# Mutating a nanobody against a lipoyl-binding domain

The target was a lipoyl-binding domain-containing protein from Pseudomonadota: MSEIRIPEDCWDDDSEGAISTWYFDDGDKVESGDVVCEVMNEKVSTEITAPASGLLKIAVPAETPVKKGAVIASVSS

The starting nanobody, numbered sequentially: EVQLLESGGGLVQPGGSLRLSCAASGFTIEEYNMYWVRQAPGKGPEWVSTILWDGGDTYYADSVKGRFTISRDNSKNTLYLQMNSLRAEDTAVYYCAKAPKGETSIRSLYRGQGTLVTVSS

All structures and binding effects described here were predicted by computation rather than measured at the bench.

## Step 1: D54W/T104W/S105W/I106G

D54W/T104W/S105W/I106G was predicted to bind far worse than the start. Binder D54 had formed a salt bridge with target K57, while CDR3 residues 104–106 had engaged target W22 and P61–T64. The variant could not be placed reliably, so lost charge and excess bulk were only plausible causes.

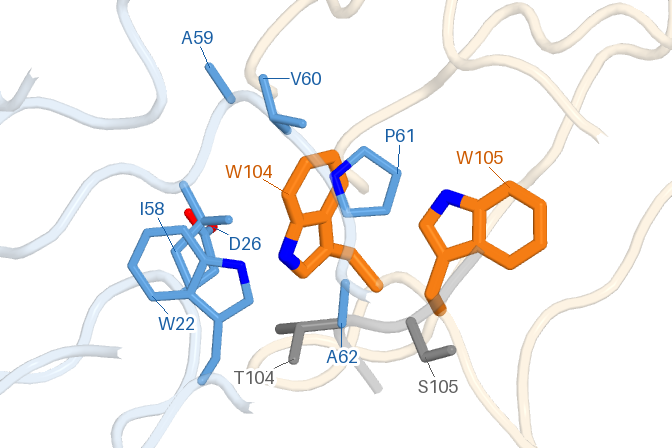
T104W and S105W near target W22 and I58–A62, with old side chains gray, new ones orange and target residues blue. Here and below, any dashes link polar atoms that lie close in one sampled model; the text goes by what most predictions agree on, which may be fewer bonds.

## Step 2: L52F/T104S/S105G/I106L

Predicted affinity was far lower with L52F/T104S/S105G/I106L. Binder F52 reached beyond target K57 to I58 and A59, but G105 gave up the hydrogen bond to target E63. Binder L106 no longer lay against target E63 or T64, and the backbone of framework W47 lost its hydrogen bond to T64.

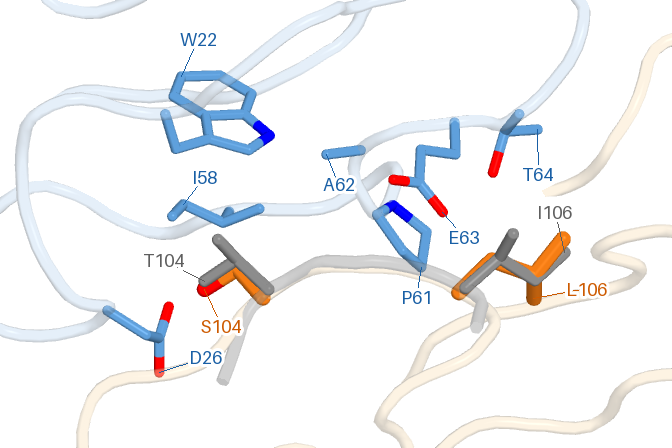
T104S and I106L beside target W22 and P61–T64.

## Step 3: A99L/I106L

A99L/I106L underperformed the start in silico. Binder L99 only grazed target D26, and L106 lost isoleucine's packing against target P61, E63 and T64. Hydrogen bonds to E63 and T64 also disappeared, apparently outweighing new ones to the target's I58 backbone.

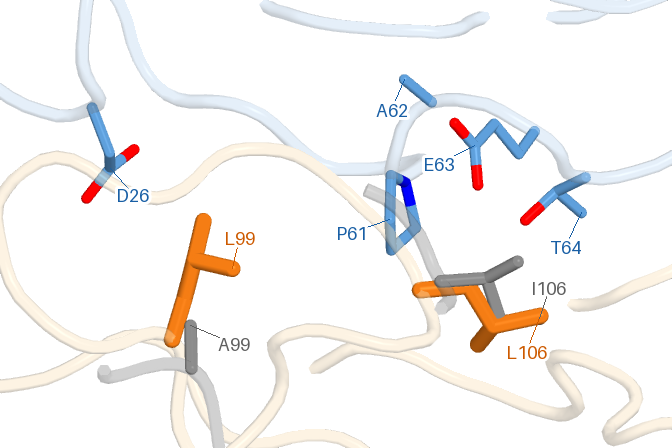
A99L and I106L with target D26 and P61–T64.

## Step 4: T104V/R107H

T104V/R107H was predicted to bind better and became the current lead. With a methyl replacing its hydroxyl, binder residue 104 left target W22 for I58 and P61, good hydrophobic partners for valine. Binder H107 traded the salt bridge with target E63 for a hydrogen bond and packing, while binder N33 and Y35 gained hydrogen bonds to the I58 backbone. Neither mutation could be credited alone.

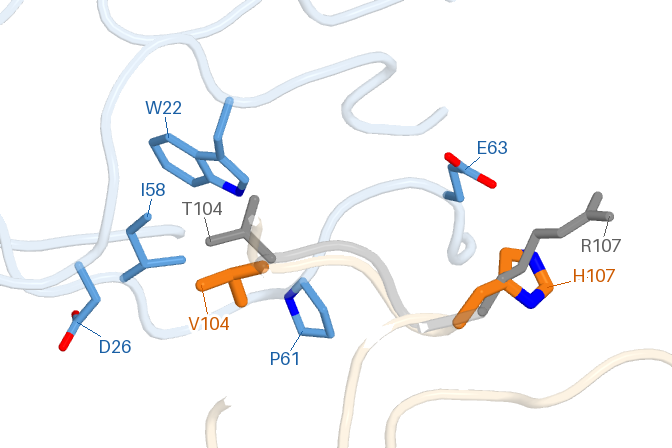
T104V and R107H among target W22, I58, P61 and E63.

## Step 5: Y35F/I106Q

Against the current lead, Y35F/I106Q was predicted to be harmful. Binder F35 still rested on target P61 but, lacking the hydroxyl, lost the bond to target I58. Binder Q106 added a hydrogen bond to target T64, seemingly too little to compensate.

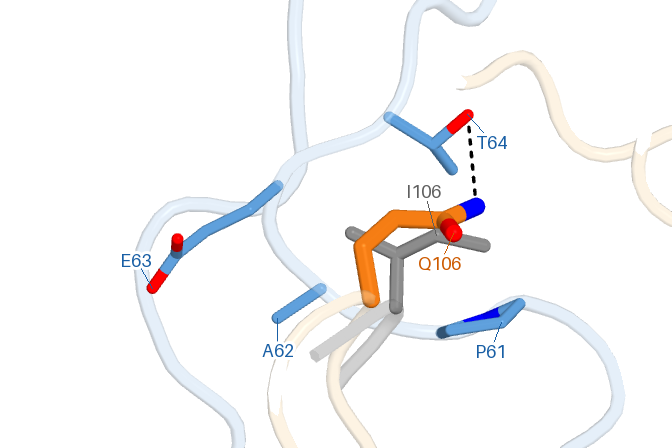
I106Q beside target P61–T64.

## Step 6: Y59E/I106F

Y59E/I106F lowered predicted affinity sharply. Binder E59 retained tyrosine's contacts with target A59 and V71 but brought a negative charge near target E3, probably causing repulsion. Binder F106 and H107 both lost packing against target E63, and binder W47 lost its bond to target T64.

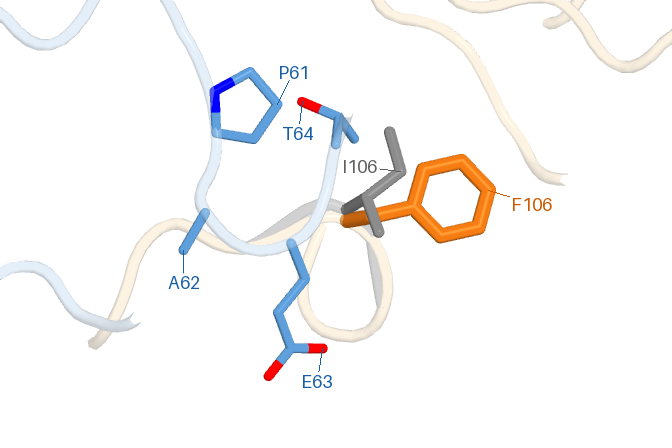
I106F alongside target P61–T64.

## Step 7: V104S/H107S

The V104S/H107S variant was predicted to bind worse. Binder S104 left target I58 and P61 for W22, as threonine had sat, and S107 kept the hydrogen bond to target E63 without the packing. The small serines probably buried less surface, and binder Y35 also lost its bond to I58.

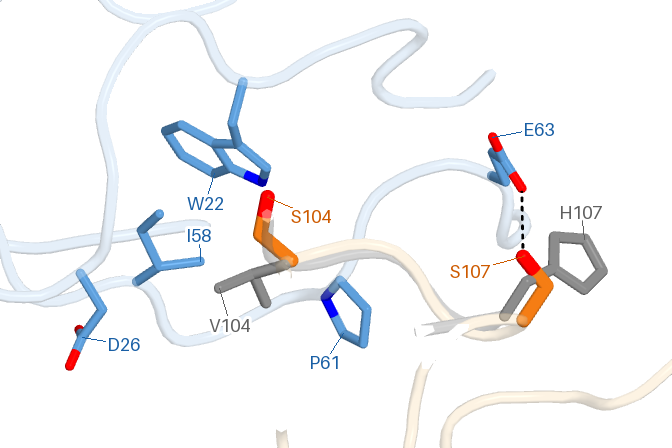
V104S and H107S near target W22, I58, P61 and E63.

## Step 8: L52F/E103S/V104S/H107S

L52F/E103S/V104S/H107S underperformed by a wide margin in silico. Binder F52 broadened its contacts, and S103 removed a negative charge near target E63. However, binder S104 lost target P61, S107 lost packing against E63, and binder N33 lost its bond to target I58. These mixed changes did not explain the size of the drop.

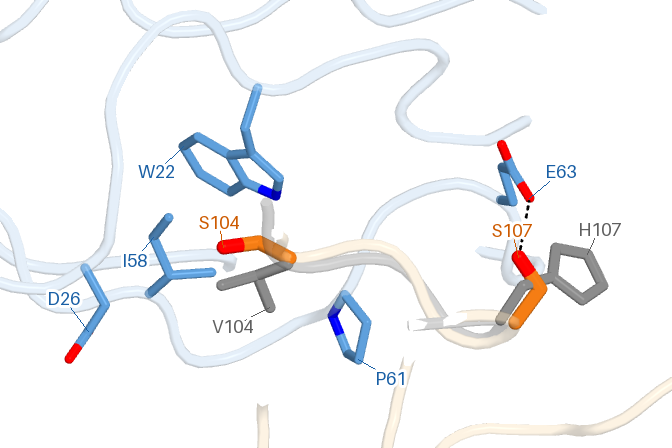
V104S and H107S with target W22, D26, I58, P61 and E63.

## Step 9: N33Y/D57I/S105G/I106L

With N33Y/D57I/S105G/I106L, predicted affinity was much lower, and no dependable binding geometry emerged. Binder N33 had hydrogen-bonded to target D26 and the I58 backbone. Tyrosine may have been too large there, though the mutations also replaced CDR3 side chains that had lined target A62–T64.

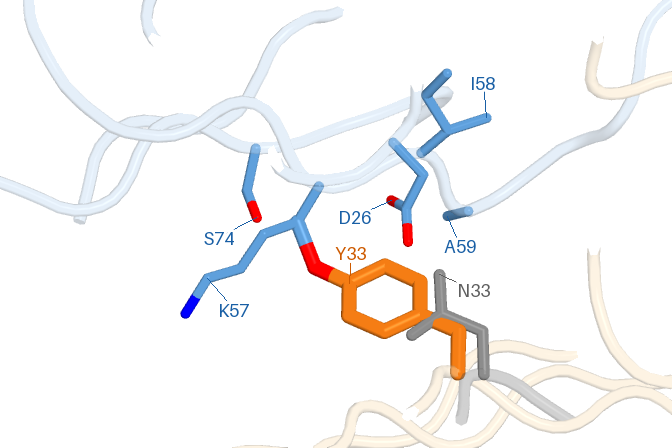
N33Y near target D26, K57 and I58.

## Step 10: V104Y/I106H

V104Y/I106H was predicted to be very harmful and left the nanobody's placement uncertain. Binder V104 and I106 had fitted against target I58, P61, E63 and T64, a surface that perhaps could not accommodate the larger, more polar rings together.

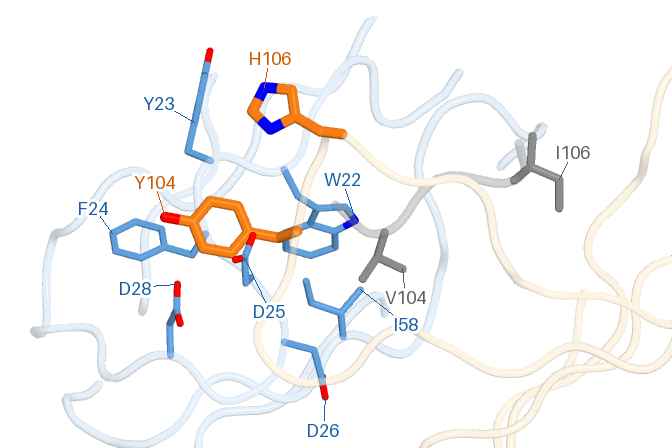
V104Y/I106H laid onto the earlier design's pose, with target W22–D26, D28 and I58.

## Step 11: T50N/Y59I

T50N/Y59I was predicted to bind far worse, with no trustworthy model of the complex. Binder T50 had hydrogen-bonded to the backbone of target A59, while binder Y59 had covered target A59 and V71. Changing both may have undone CDR2's hold on that patch.

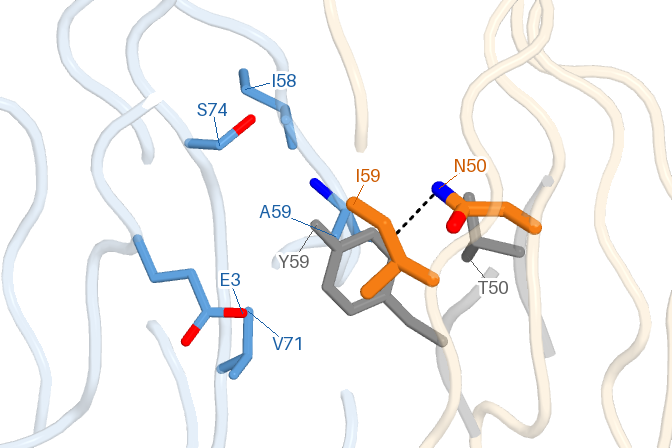
T50N and Y59I near target E3, A59 and V71.

## Step 12: W53G/V104P

W53G/V104P was predicted to be harmless but brought no clear gain, so the current lead stayed. Binder W53 had only brushed target D26, and P104 preserved valine's contacts with target I58, P61 and A62. New hydrogen bonds from binder E103 to target W22 and D25 may have offset the loss of binder Y35's bond to I58.

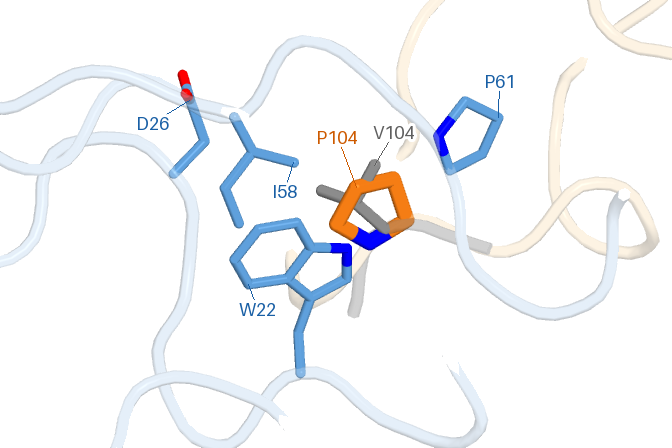
V104P among target W22, I58 and P61.

## Step 13: S105G/I106L

Predicted affinity fell steeply with S105G/I106L. Binder G105 had no side chain to set against target A62, L106 lost contact with target T64, and binder W47's bond to T64 disappeared. Glycine may also have made CDR3 more flexible and costlier to order.

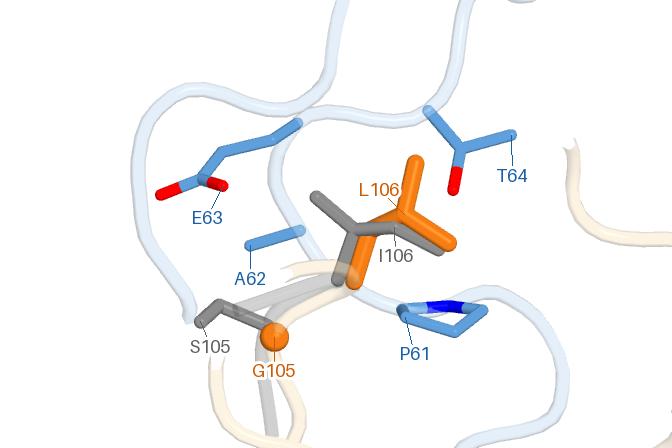
S105G and I106L beside target P61–T64.

## Step 14: L52F/W53S

L52F/W53S outperformed the current lead in silico and was carried forward. Where leucine had met only target K57, binder F52 spread across K57, I58 and A59, while S53 made no lasting contact. Binder W47 gained a hydrogen bond to the A59 backbone, though binder N33 lost its bond to I58. The same phenylalanine contacts had appeared in steps 2 and 8, suggesting that those losses came from the accompanying CDR3 mutations.

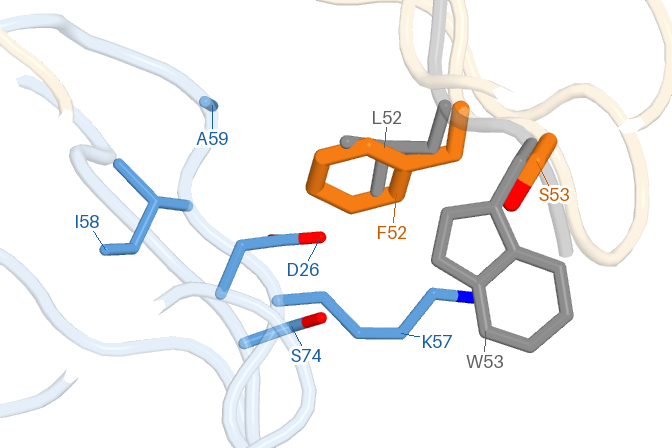
L52F and W53S near target D26 and K57–A59.

## Step 15: N33I/D57L/G102R/I106V

N33I/D57L/G102R/I106V was predicted to bind much worse. Binder V106 kept isoleucine's contacts, and binder L57 and R102 settled against target M1 and D25, respectively. The likeliest cost was binder I33, which put a nonpolar side chain against the carboxylate of target D26 in place of a hydrogen bond.

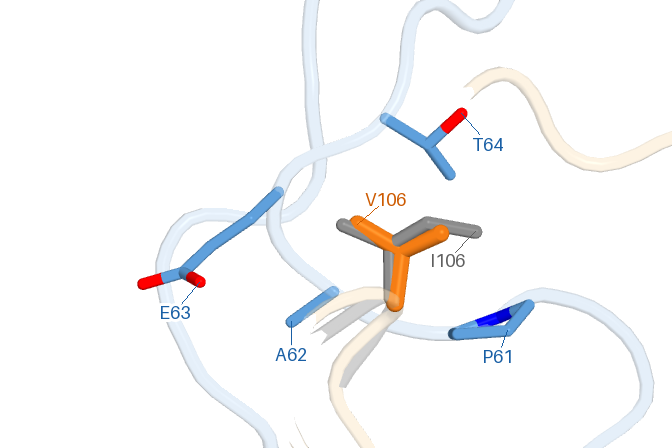
I106V next to target P61–T64.

## Step 16: N33S/I106L/H107G/S108R

Predicted affinity was higher with N33S/I106L/H107G/S108R, which became the current lead. Binder S33 preserved the hydrogen bond to target D26, L106 lay against target P61 and E63, and G107 bonded to E63 through its backbone. Binder R108 found no stable partner. Elsewhere, binder S53 gained a hydrogen bond to target K57, and binder E103 no longer sat close to the like-charged E63. These changes may have outweighed the lost bond between binder W47 and target T64, but no single mutation was isolated.

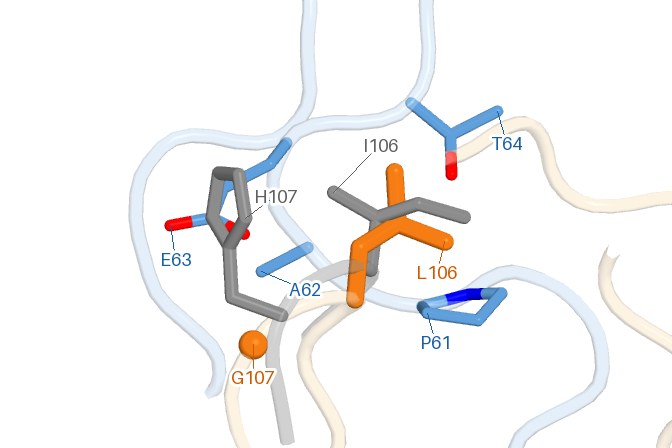
I106L and H107G beside target P61–T64.

## The resulting design

The best design carried N33S/L52F/W53S/T104V/I106L/R107G/S108R and was predicted to bind far better than the start.

Its sequence: EVQLLESGGGLVQPGGSLRLSCAASGFTIEEYSMYWVRQAPGKGPEWVSTIFSDGGDTYYADSVKGRFTISRDNSKNTLYLQMNSLRAEDTAVYYCAKAPKGEVSLGRLYRGQGTLVTVSS

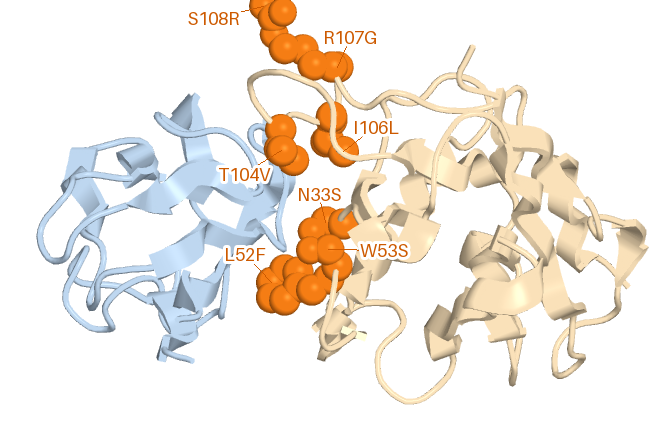
The final complex, with the target pale blue, the binder pale orange and side chains that differ from the start as orange spheres.

## What this target wants from a binder

The predictions favored a binder that covered target K57–T64 with hydrophobic side chains and hydrogen-bonded to its backbone. Binder Y35, W47, T50 and Y59 supplied much of this, with an aromatic ring at 52 extending the packing and acidic D54 pairing with target K57. Binder position 33 did best with a small polar side chain bonded to target D26.

In CDR3, the predictions favored backbone bonds from 104 and 106 to target A62, with compact, nonpolar valine or proline at 104, serine at 105 and an aliphatic residue at 106. Leucine there depended on context, appearing in several losses as well as the best design. Position 107 could engage target E63 without a side chain.

The changes to avoid, all inferred from combined mutations, were bulky or nonpolar residues at binder position 33, loss of the Y35 hydroxyl, negative charge at 59, serine or aromatic rings at 104, and glycine at 105.